# Shaping a nanobody against a DUF4031 protein

The target is a DUF4031 domain-containing protein from Actinomycetes, and the sequence shown may be just one domain of it.

Target sequence: MTLYIDPPNWPGHGRMWSHLVSDVSFEELHAGAAAIGCPPRAFDGDHYDIPAERYADAVAAGAVEVGSKELVQRLTAAGLRRPKGRPRA

The binder is a 118-residue nanobody, numbered sequentially along its chain.

Starting sequence: QVQLVESGGGLVQAGGSLRLSCVVSGSNFDEDANGWYRQAPGKQRELVAAISSSGVAYYVDSVKGRFTISKDNAKKTVYLQMNSLKPEDTADYFCNLVLNDPYYTTVWGQGTQVTVSS

Modelled complex:
């Protein structure tokens, strides 16, 4: 089981964020996120939101750091990608 | 109940050093995560460094090699050692605490001013 995370370069709500994904399944993602201590409420479509202050915990638990572009490529290749904003309906 | 008090700011010449402290009360601290942010006048607050509950640090590129974040669980204190300071580091510095809860509950300190002169 390997989850992937991008660096906390994404601004939001006065702080910075990373995204935690699986390239296998949402079942793997939910299990791995729970093991890291991510709350279920942090799940957003195809990833968990991770605040910068918790980023190192995810990496220490075994999440592999990749760039945001690679994150999207892995999601797309696995058929898990859910783009925000447009494909909601 | 959770309170954060920053100290250690001041006026320093470029190339100098300062050590900021952030004393936390009212939490378990050991399971919480911490960060230092800064805000210059007219700019958005930006991340400087973060330290996880397990003590692993993250730094933004502009401070790597110059700043060190650390924590002392016994004193419930987070530190930011700032070396080789530049005028661009001038800002109000805020520590935070991200609780180990389902909401990522975050408490902020009041800030401590750092001014770096040429």
């Amino acid at each position: 089981m390997t989850l992937y995370i991008d660096p906390p370069n994404w601004p939001g709500h006065g702080r910075m964020w990373s995204h935690l994904v699986s390239d296998v399944s949402f079942e793997e993602l939910h299990a791995g996120a729970a093991a890291i201590g991510c709350p279920p409420r942090a799940f957003d479509g195809d990833h968990y939101d991770i605040p910068a202050e918790r980023y190192a915990d995810a990496v220490a638990a075994g999440a592999v750091e990749v760039g945001s572009k690679e994150l999207v490529q892995r999601l797309t290749a696995a058929g898990l990608r859910r783009p925000k904003g447009r494909p909601r309906a | 109940q959770v309170q954060l008090v920053e100290s250690g700011g001041g006026l320093v010449q470029a190339g100098g050093s300062l050590r900021l402290s952030c004393v936390v009360s009212g939490s378990n601290f050991d399971e919480d995560a911490n960060g230092w942010y800064r805000q210059a006048p007219g700019k958005q607050r930006e991340l400087v460094a973060a330290i996880s509950s397990s003590g692993v640090a993250y730094y933004v590129d502009s401070v790597k090699g110059r700043f060190t974040i650390s924590k002392d669980n016994a004193k419930k204190t987070v530190y930011l050692q700032m070396n080789s300071l530049k005028p661009e580091d001038t800002a109000d510095y805020f520590c935070n605490l991200v609780l180990n809860d389902p909401y990522y509950t975050t408490v902020w300190g009041q800030g401590t001013q750092v001014t770096v002169s040429s």

The target's site includes a charged stretch, E53, R54 and D57, with nonpolar A56 alongside, and a patch formed by R15, W17, P39, R41, A42, D49 and P51. At the start, the binder's CDR2 lies against the first region and its CDR3 reaches across the second. All structures and outcomes here come from computation, without experimental testing.

Each trial mutates the binder of the best design so far and is compared with that design.

## 1. What does S52→A + S53→P do in CDR2?

Prediction: The design ranks better, and both mutations carry forward. Binder S52 hydrogen-bonds to target D57; alanine gives up that bond but still rests against target A56 and D57. Position 53 only grazes the target as either residue. Proline may steady the loop, though the two effects cannot be separated.

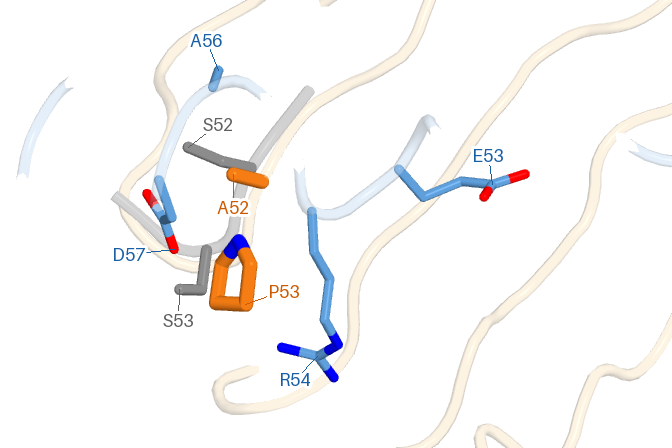
S52→A + S53→P beside target E53, R54, A56 and D57, with old side chains gray, new ones orange and target residues blue. Throughout, dashed lines are the polar contacts of just the one model drawn; a bond that most other predictions lack is treated as absent in the text.

## 2. How does CDR2 respond to S54→T + Y58→I?

Prediction: It ranks far worse. Binder S54 loses its hydrogen bond to target D57, and isoleucine fails to replace the packing of Y58 against target P8 and Y55. Neither new residue keeps a lasting contact. The shorter isoleucine probably lacks the ring's reach, but either mutation could be responsible.

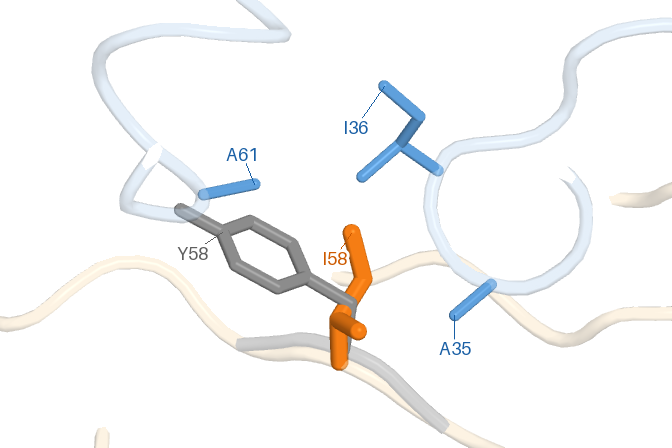
Y58→I with target A35, I36 and A61, the old binder overlaid on the new pose.

## 3. What follows from E31→T + L99→P + N100→P?

Prediction: Binding is predicted to be weaker. Positions 31 in CDR1 and 99 in CDR3 keep their backbone hydrogen bonds to target R54, and position 100 stays peripheral. Elsewhere, binder Y103 moves from target R41 to C38, P39 and P51, while binder A50 loses its packing on target E53 and Y104 its packing on R54. These mixed changes point to no single cause.

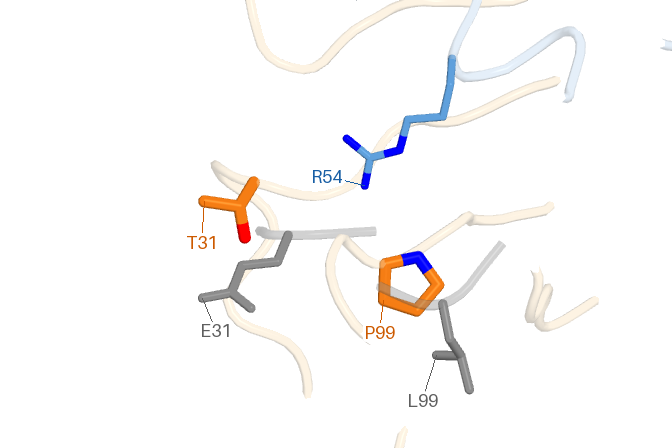
E31→T and L99→P near target R54.

## 4. What about L99→P + N100→P + P102→N in CDR3?

Prediction: This combination ranks better and is carried forward. Binder N102 packs against target R41, which proline only brushed. Binder Y103 leaves R41, settles on target C38 and P39, and gains a backbone hydrogen bond to R15, while position 99 loses its bond to R54.

The same two prolines appear in trial 3, so their outcome depends on the accompanying mutations. Stiffening positions 99 and 100 while freeing 102 may help the loop fit.

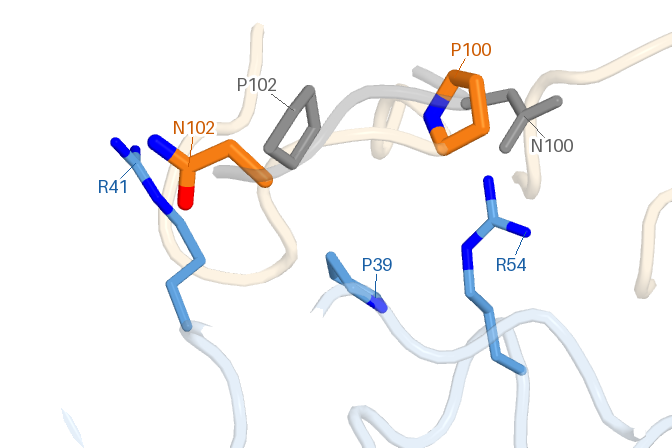
P102→N and N100→P with target P39, R41 and R54.

## 5. What happens with A52→S + P100→N?

Prediction: Restoring these two starting residues ranks worse. Binder S52 regains its hydrogen bond to target D57, and position 100 skims target G37, P39 and R54 as before. The bond is not enough to improve the pair, perhaps because losing the proline loosens CDR3.

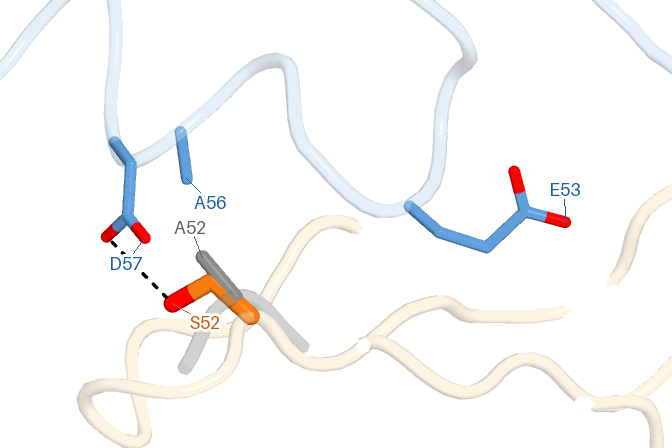
A52→S beside target E53, A56 and D57.

## 6. What does V56→W change?

Prediction: The ranking is about the same, and valine stays. In CDR2, tryptophan keeps valine's packing against target A56 and extends to A60. There is room for a large ring here, but the extra contact brings no clear benefit.

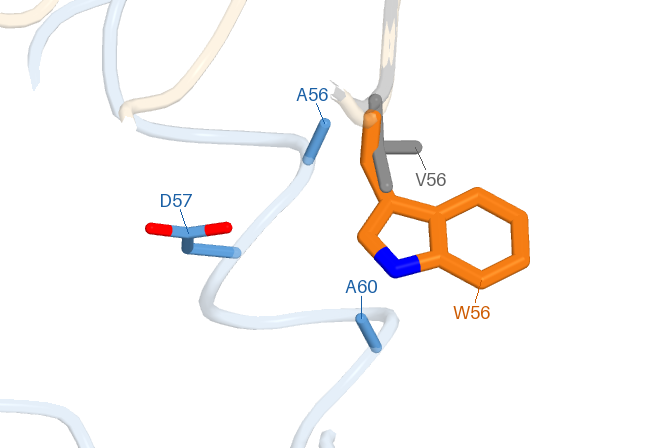
V56→W with target A56, D57 and A60.

## 7. How does N34→I + Y103→L fare?

Prediction: It ranks far worse, with no reliable binding pose. Binder N34, in CDR1, had only a glancing contact with target E53, whereas Y103 lay against target C38, P39, A42, P51 and R54. Leucine may cover that surface poorly compared with a flat ring, although N34 could also matter for the nanobody's own structure.

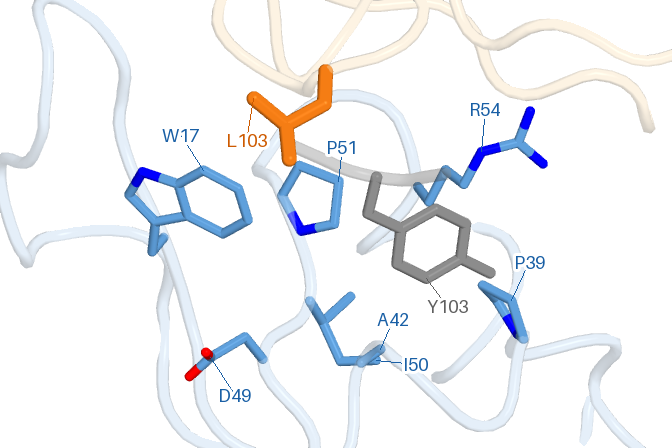
Y103→L overlaid on the earlier design's pose, with target W17, P39, A42, P51 and R54.

## 8. What is the effect of N102→W?

Prediction: Predicted binding is weaker. Binder N102 packed on target R41; tryptophan instead lies against W17, C38, P39, P51 and R54, and hydrogen-bonds with R15 and the backbone of D49. Meanwhile binder Y103 loses its R15 bond and R54 packing, and Y104 loses its bond to the backbone of target A42. The new ring seems to compete with the tyrosines for their patch.

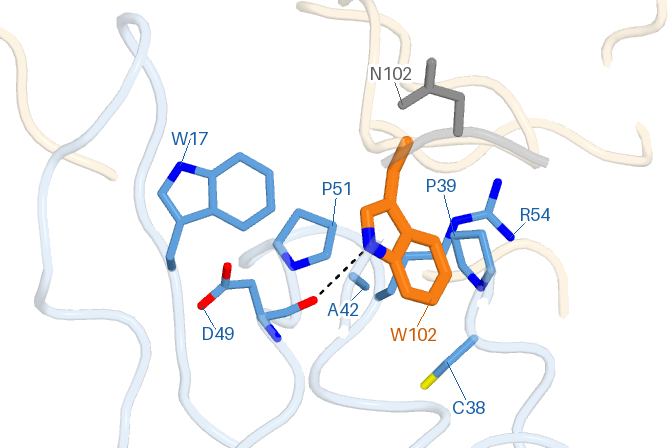
N102→W among target W17, C38, P39, D49, P51 and R54.

## 9. Where does E31→R + V98→F + Y104→F lead?

Prediction: The design ranks far worse and cannot be placed on the target with confidence. Binder E31 and V98 both made backbone hydrogen bonds to target R54, and Y104 bonded to target D49 and the backbone of A42. Arginine may be repelled by R54, phenylalanine may crowd position 98 against target E53, and position 104 loses its hydroxyl. Any of these could contribute.

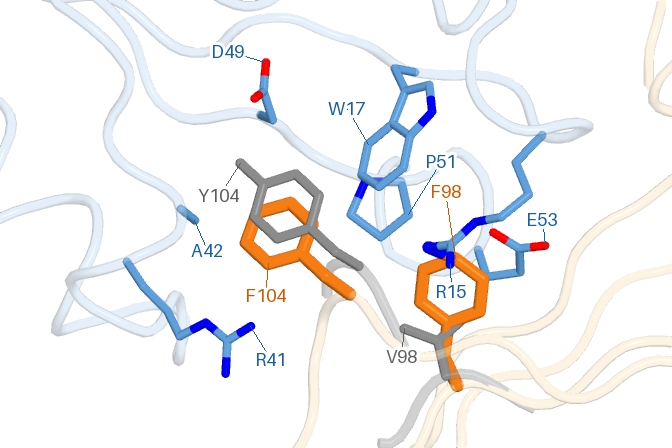
Y104→F and V98→F with target R15, W17, A42, D49 and E53.

## 10. What does A52→Y do on its own?

Prediction: The result ranks far worse, and no convincing complex forms in the model. Binder A52 sat directly against target D57. Both alanine and serine allow docking here, which suggests that the space is too tight for an aromatic ring.

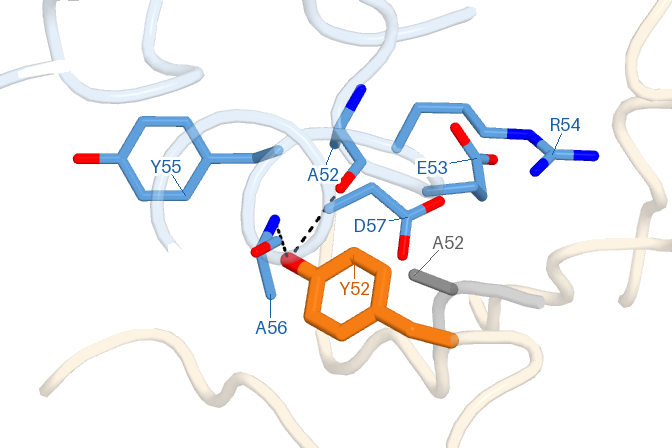
Binder A52→Y near target E53, R54, A56 and D57.

## 11. What comes of N34→Y + N96→R + Y103→H?

Prediction: This variant ranks far worse, and its pose is uncertain. Binder N96, in CDR3, hydrogen-bonded to target E53, with N34 close by. Arginine complements glutamate in charge, but together with tyrosine it may overfill the space. Histidine also offers the target's P39 and P51 a smaller, more polar ring than Y103. The causes remain entangled.

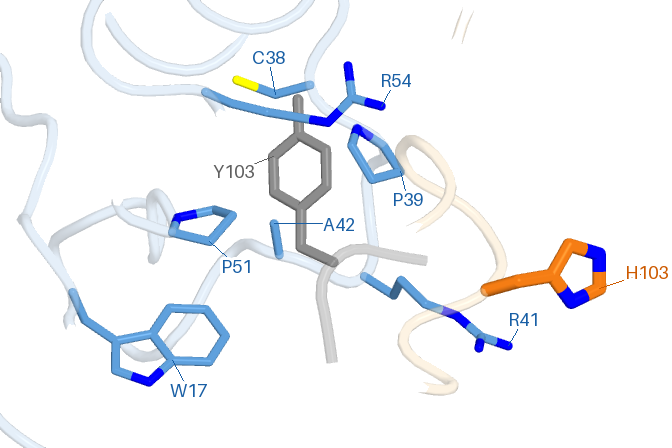
Y103→H superimposed on the earlier design's pose, with target W17, P39, A42, P51 and R54.

## 12. How does the design respond to P99→A?

Prediction: It ranks far worse, with no dependable pose. Binder P99 has only slight contact with target R54, so direct contacts do not explain the drop. Leucine allowed docking in the earlier CDR3, but the remodelled loop may rely on proline to hold its shape.

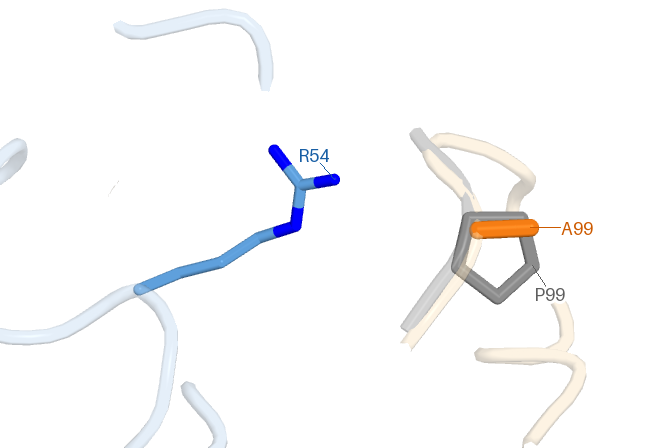
P99→A placed on the earlier design's pose, beside target R54.

## 13. What happens when A33→Q enters CDR1?

Prediction: Predicted binding is much weaker. Like alanine, glutamine packs against target E53 and R54, and it adds a hydrogen bond to R54, as does binder Y103. However, binder E31 and V98 lose their backbone bonds to R54, and Y104 loses its bond to target A42. The longer side chain appears to disturb the arrangement around the arginine.

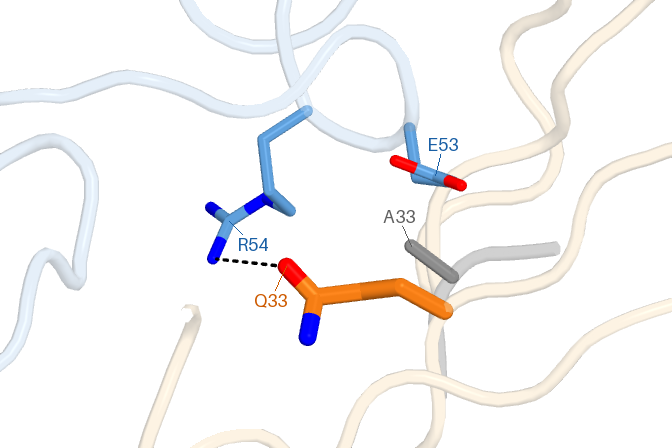
A33→Q against target E53 and R54.

## 14. What is the outcome of A33→D + P99→D + Y103→F?

Prediction: The trio ranks far worse and yields no trustworthy pose. Aspartates might pair with target R54, but position 33 also lies against the negative E53, and position 99 loses its rigid proline. Other single mutations at both positions already fare badly, so this says little about removing the hydroxyl of binder Y103.

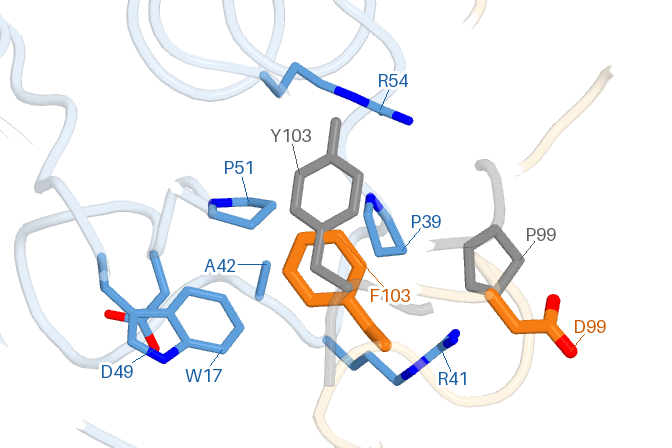
Y103→F and P99→D with target W17, P39, A42, P51 and R54.

## 15. What does V56→I change?

Prediction: The design ranks better, and isoleucine is kept. It packs against target A56, just as valine does, so no new partner explains the gain. One extra carbon may fit this nonpolar spot more snugly, while the tryptophan of trial 6 shows that bulk alone is not enough.

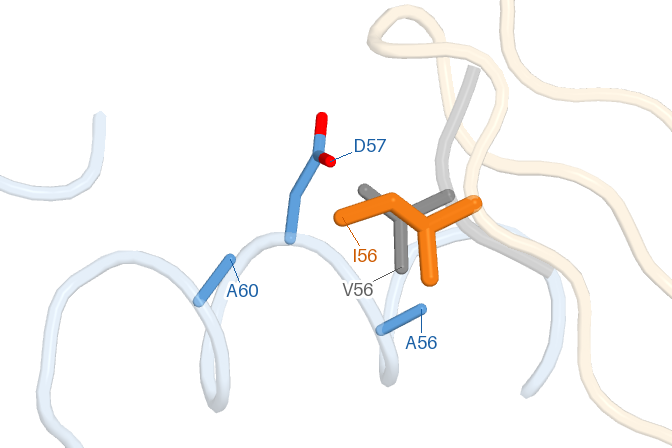
V56→I beside target A56, D57 and A60.

## 16. How does A33→P + Y103→R + Y104→H turn out?

Prediction: It ranks far worse, and the model finds no settled binding position. Both CDR3 tyrosines, which covered the patch around target W17, P39 and A42, are replaced, and a positive charge arrives near the target's arginines. Proline may also distort CDR1 where A33 met target E53 and R54. No one mutation can be singled out.

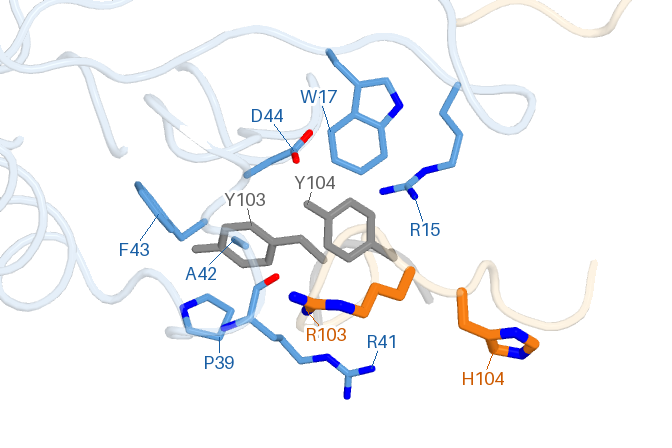
Y103→R and Y104→H overlaid on the earlier design's pose, with target R15, W17, P39, R41 and A42.

## 17. What results from A50→G + Y104→F?

Prediction: Binding is expected to be weaker. In CDR2, glycine all but loses the packing of A50 against target E53, and binder N96 stops packing there too. Phenylalanine keeps Y104's packing on target W17, A42 and D49 and adds R41, but loses the hydrogen bonds to A42 and D49. New contacts from binder A52 and P53 do not compensate. The variant still docks, so Y104→F alone is unlikely to explain trial 9.

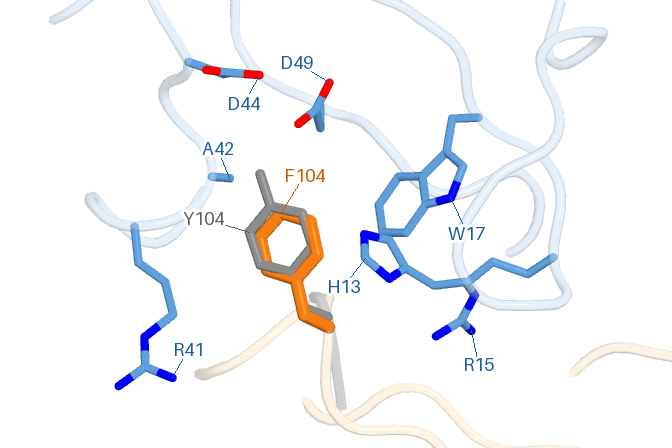
Y104→F with target R15, W17, R41, A42 and D49.

## 18. What does N34→S + P100→N + N102→P do?

Prediction: This design ranks far worse. Positions 34 and 100 stay marginal, but P102 loses asparagine's packing on target R41. The backbone bond to target R15 shifts from binder Y103 to Y104, while framework residues Y37 and W108 stop packing on target E53 and R15, respectively. Partly undoing trial 4 may shift CDR3, though N34→S could also contribute.

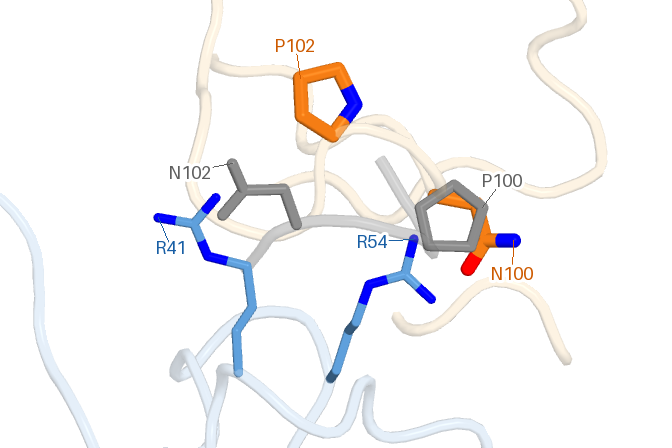
P100→N and N102→P near target R41 and R54.

## Which design ranks best overall?

The design from trial 15 does, carrying S52→A + S53→P + V56→I + L99→P + N100→P + P102→N. It ranks far better than the start, and its predicted interface is moderately confident.

Final sequence: QVQLVESGGGLVQAGGSLRLSCVVSGSNFDEDANGWYRQAPGKQRELVAAIAPSGIAYYVDSVKGRFTISKDNAKKTVYLQMNSLKPEDTADYFCNLVPPDNYYTTVWGQGTQVTVSS

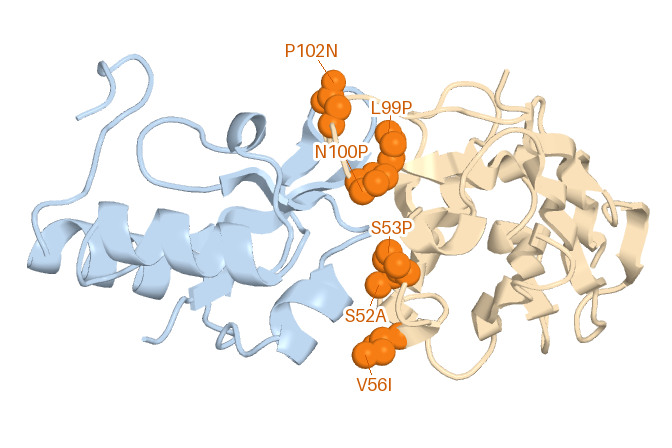
The final complex, with the target pale blue, the binder pale orange and side chains that differ from the start as orange spheres.

## What does this target want from a binder?

Around target E53 and R54, the predictions favor a close fit: alanine at binder position 33, backbone hydrogen bonds from E31 and V98 to R54, and bonds from Y37 and N96 to E53, with A50 packed alongside. In CDR2, they favor a small residue at 52 followed by proline, S54 bonding to target D57, isoleucine at 56 against target A56, and Y58 against target P8 and Y55.

In CDR3, the favored arrangement is P99, P100 and N102 leading into two tyrosines. Binder Y103 covers target P39 and P51, while Y104 packs on target W17 and bonds to D49 and A42. Every variant replacing either tyrosine ranks worse, though always alongside other mutations.

The predictions argue against larger side chains at binder positions 33 and 52, a competing ring at 102, and alanine in place of P99. They favor preserving loop shape and existing hydrogen bonds over adding contacts that displace them.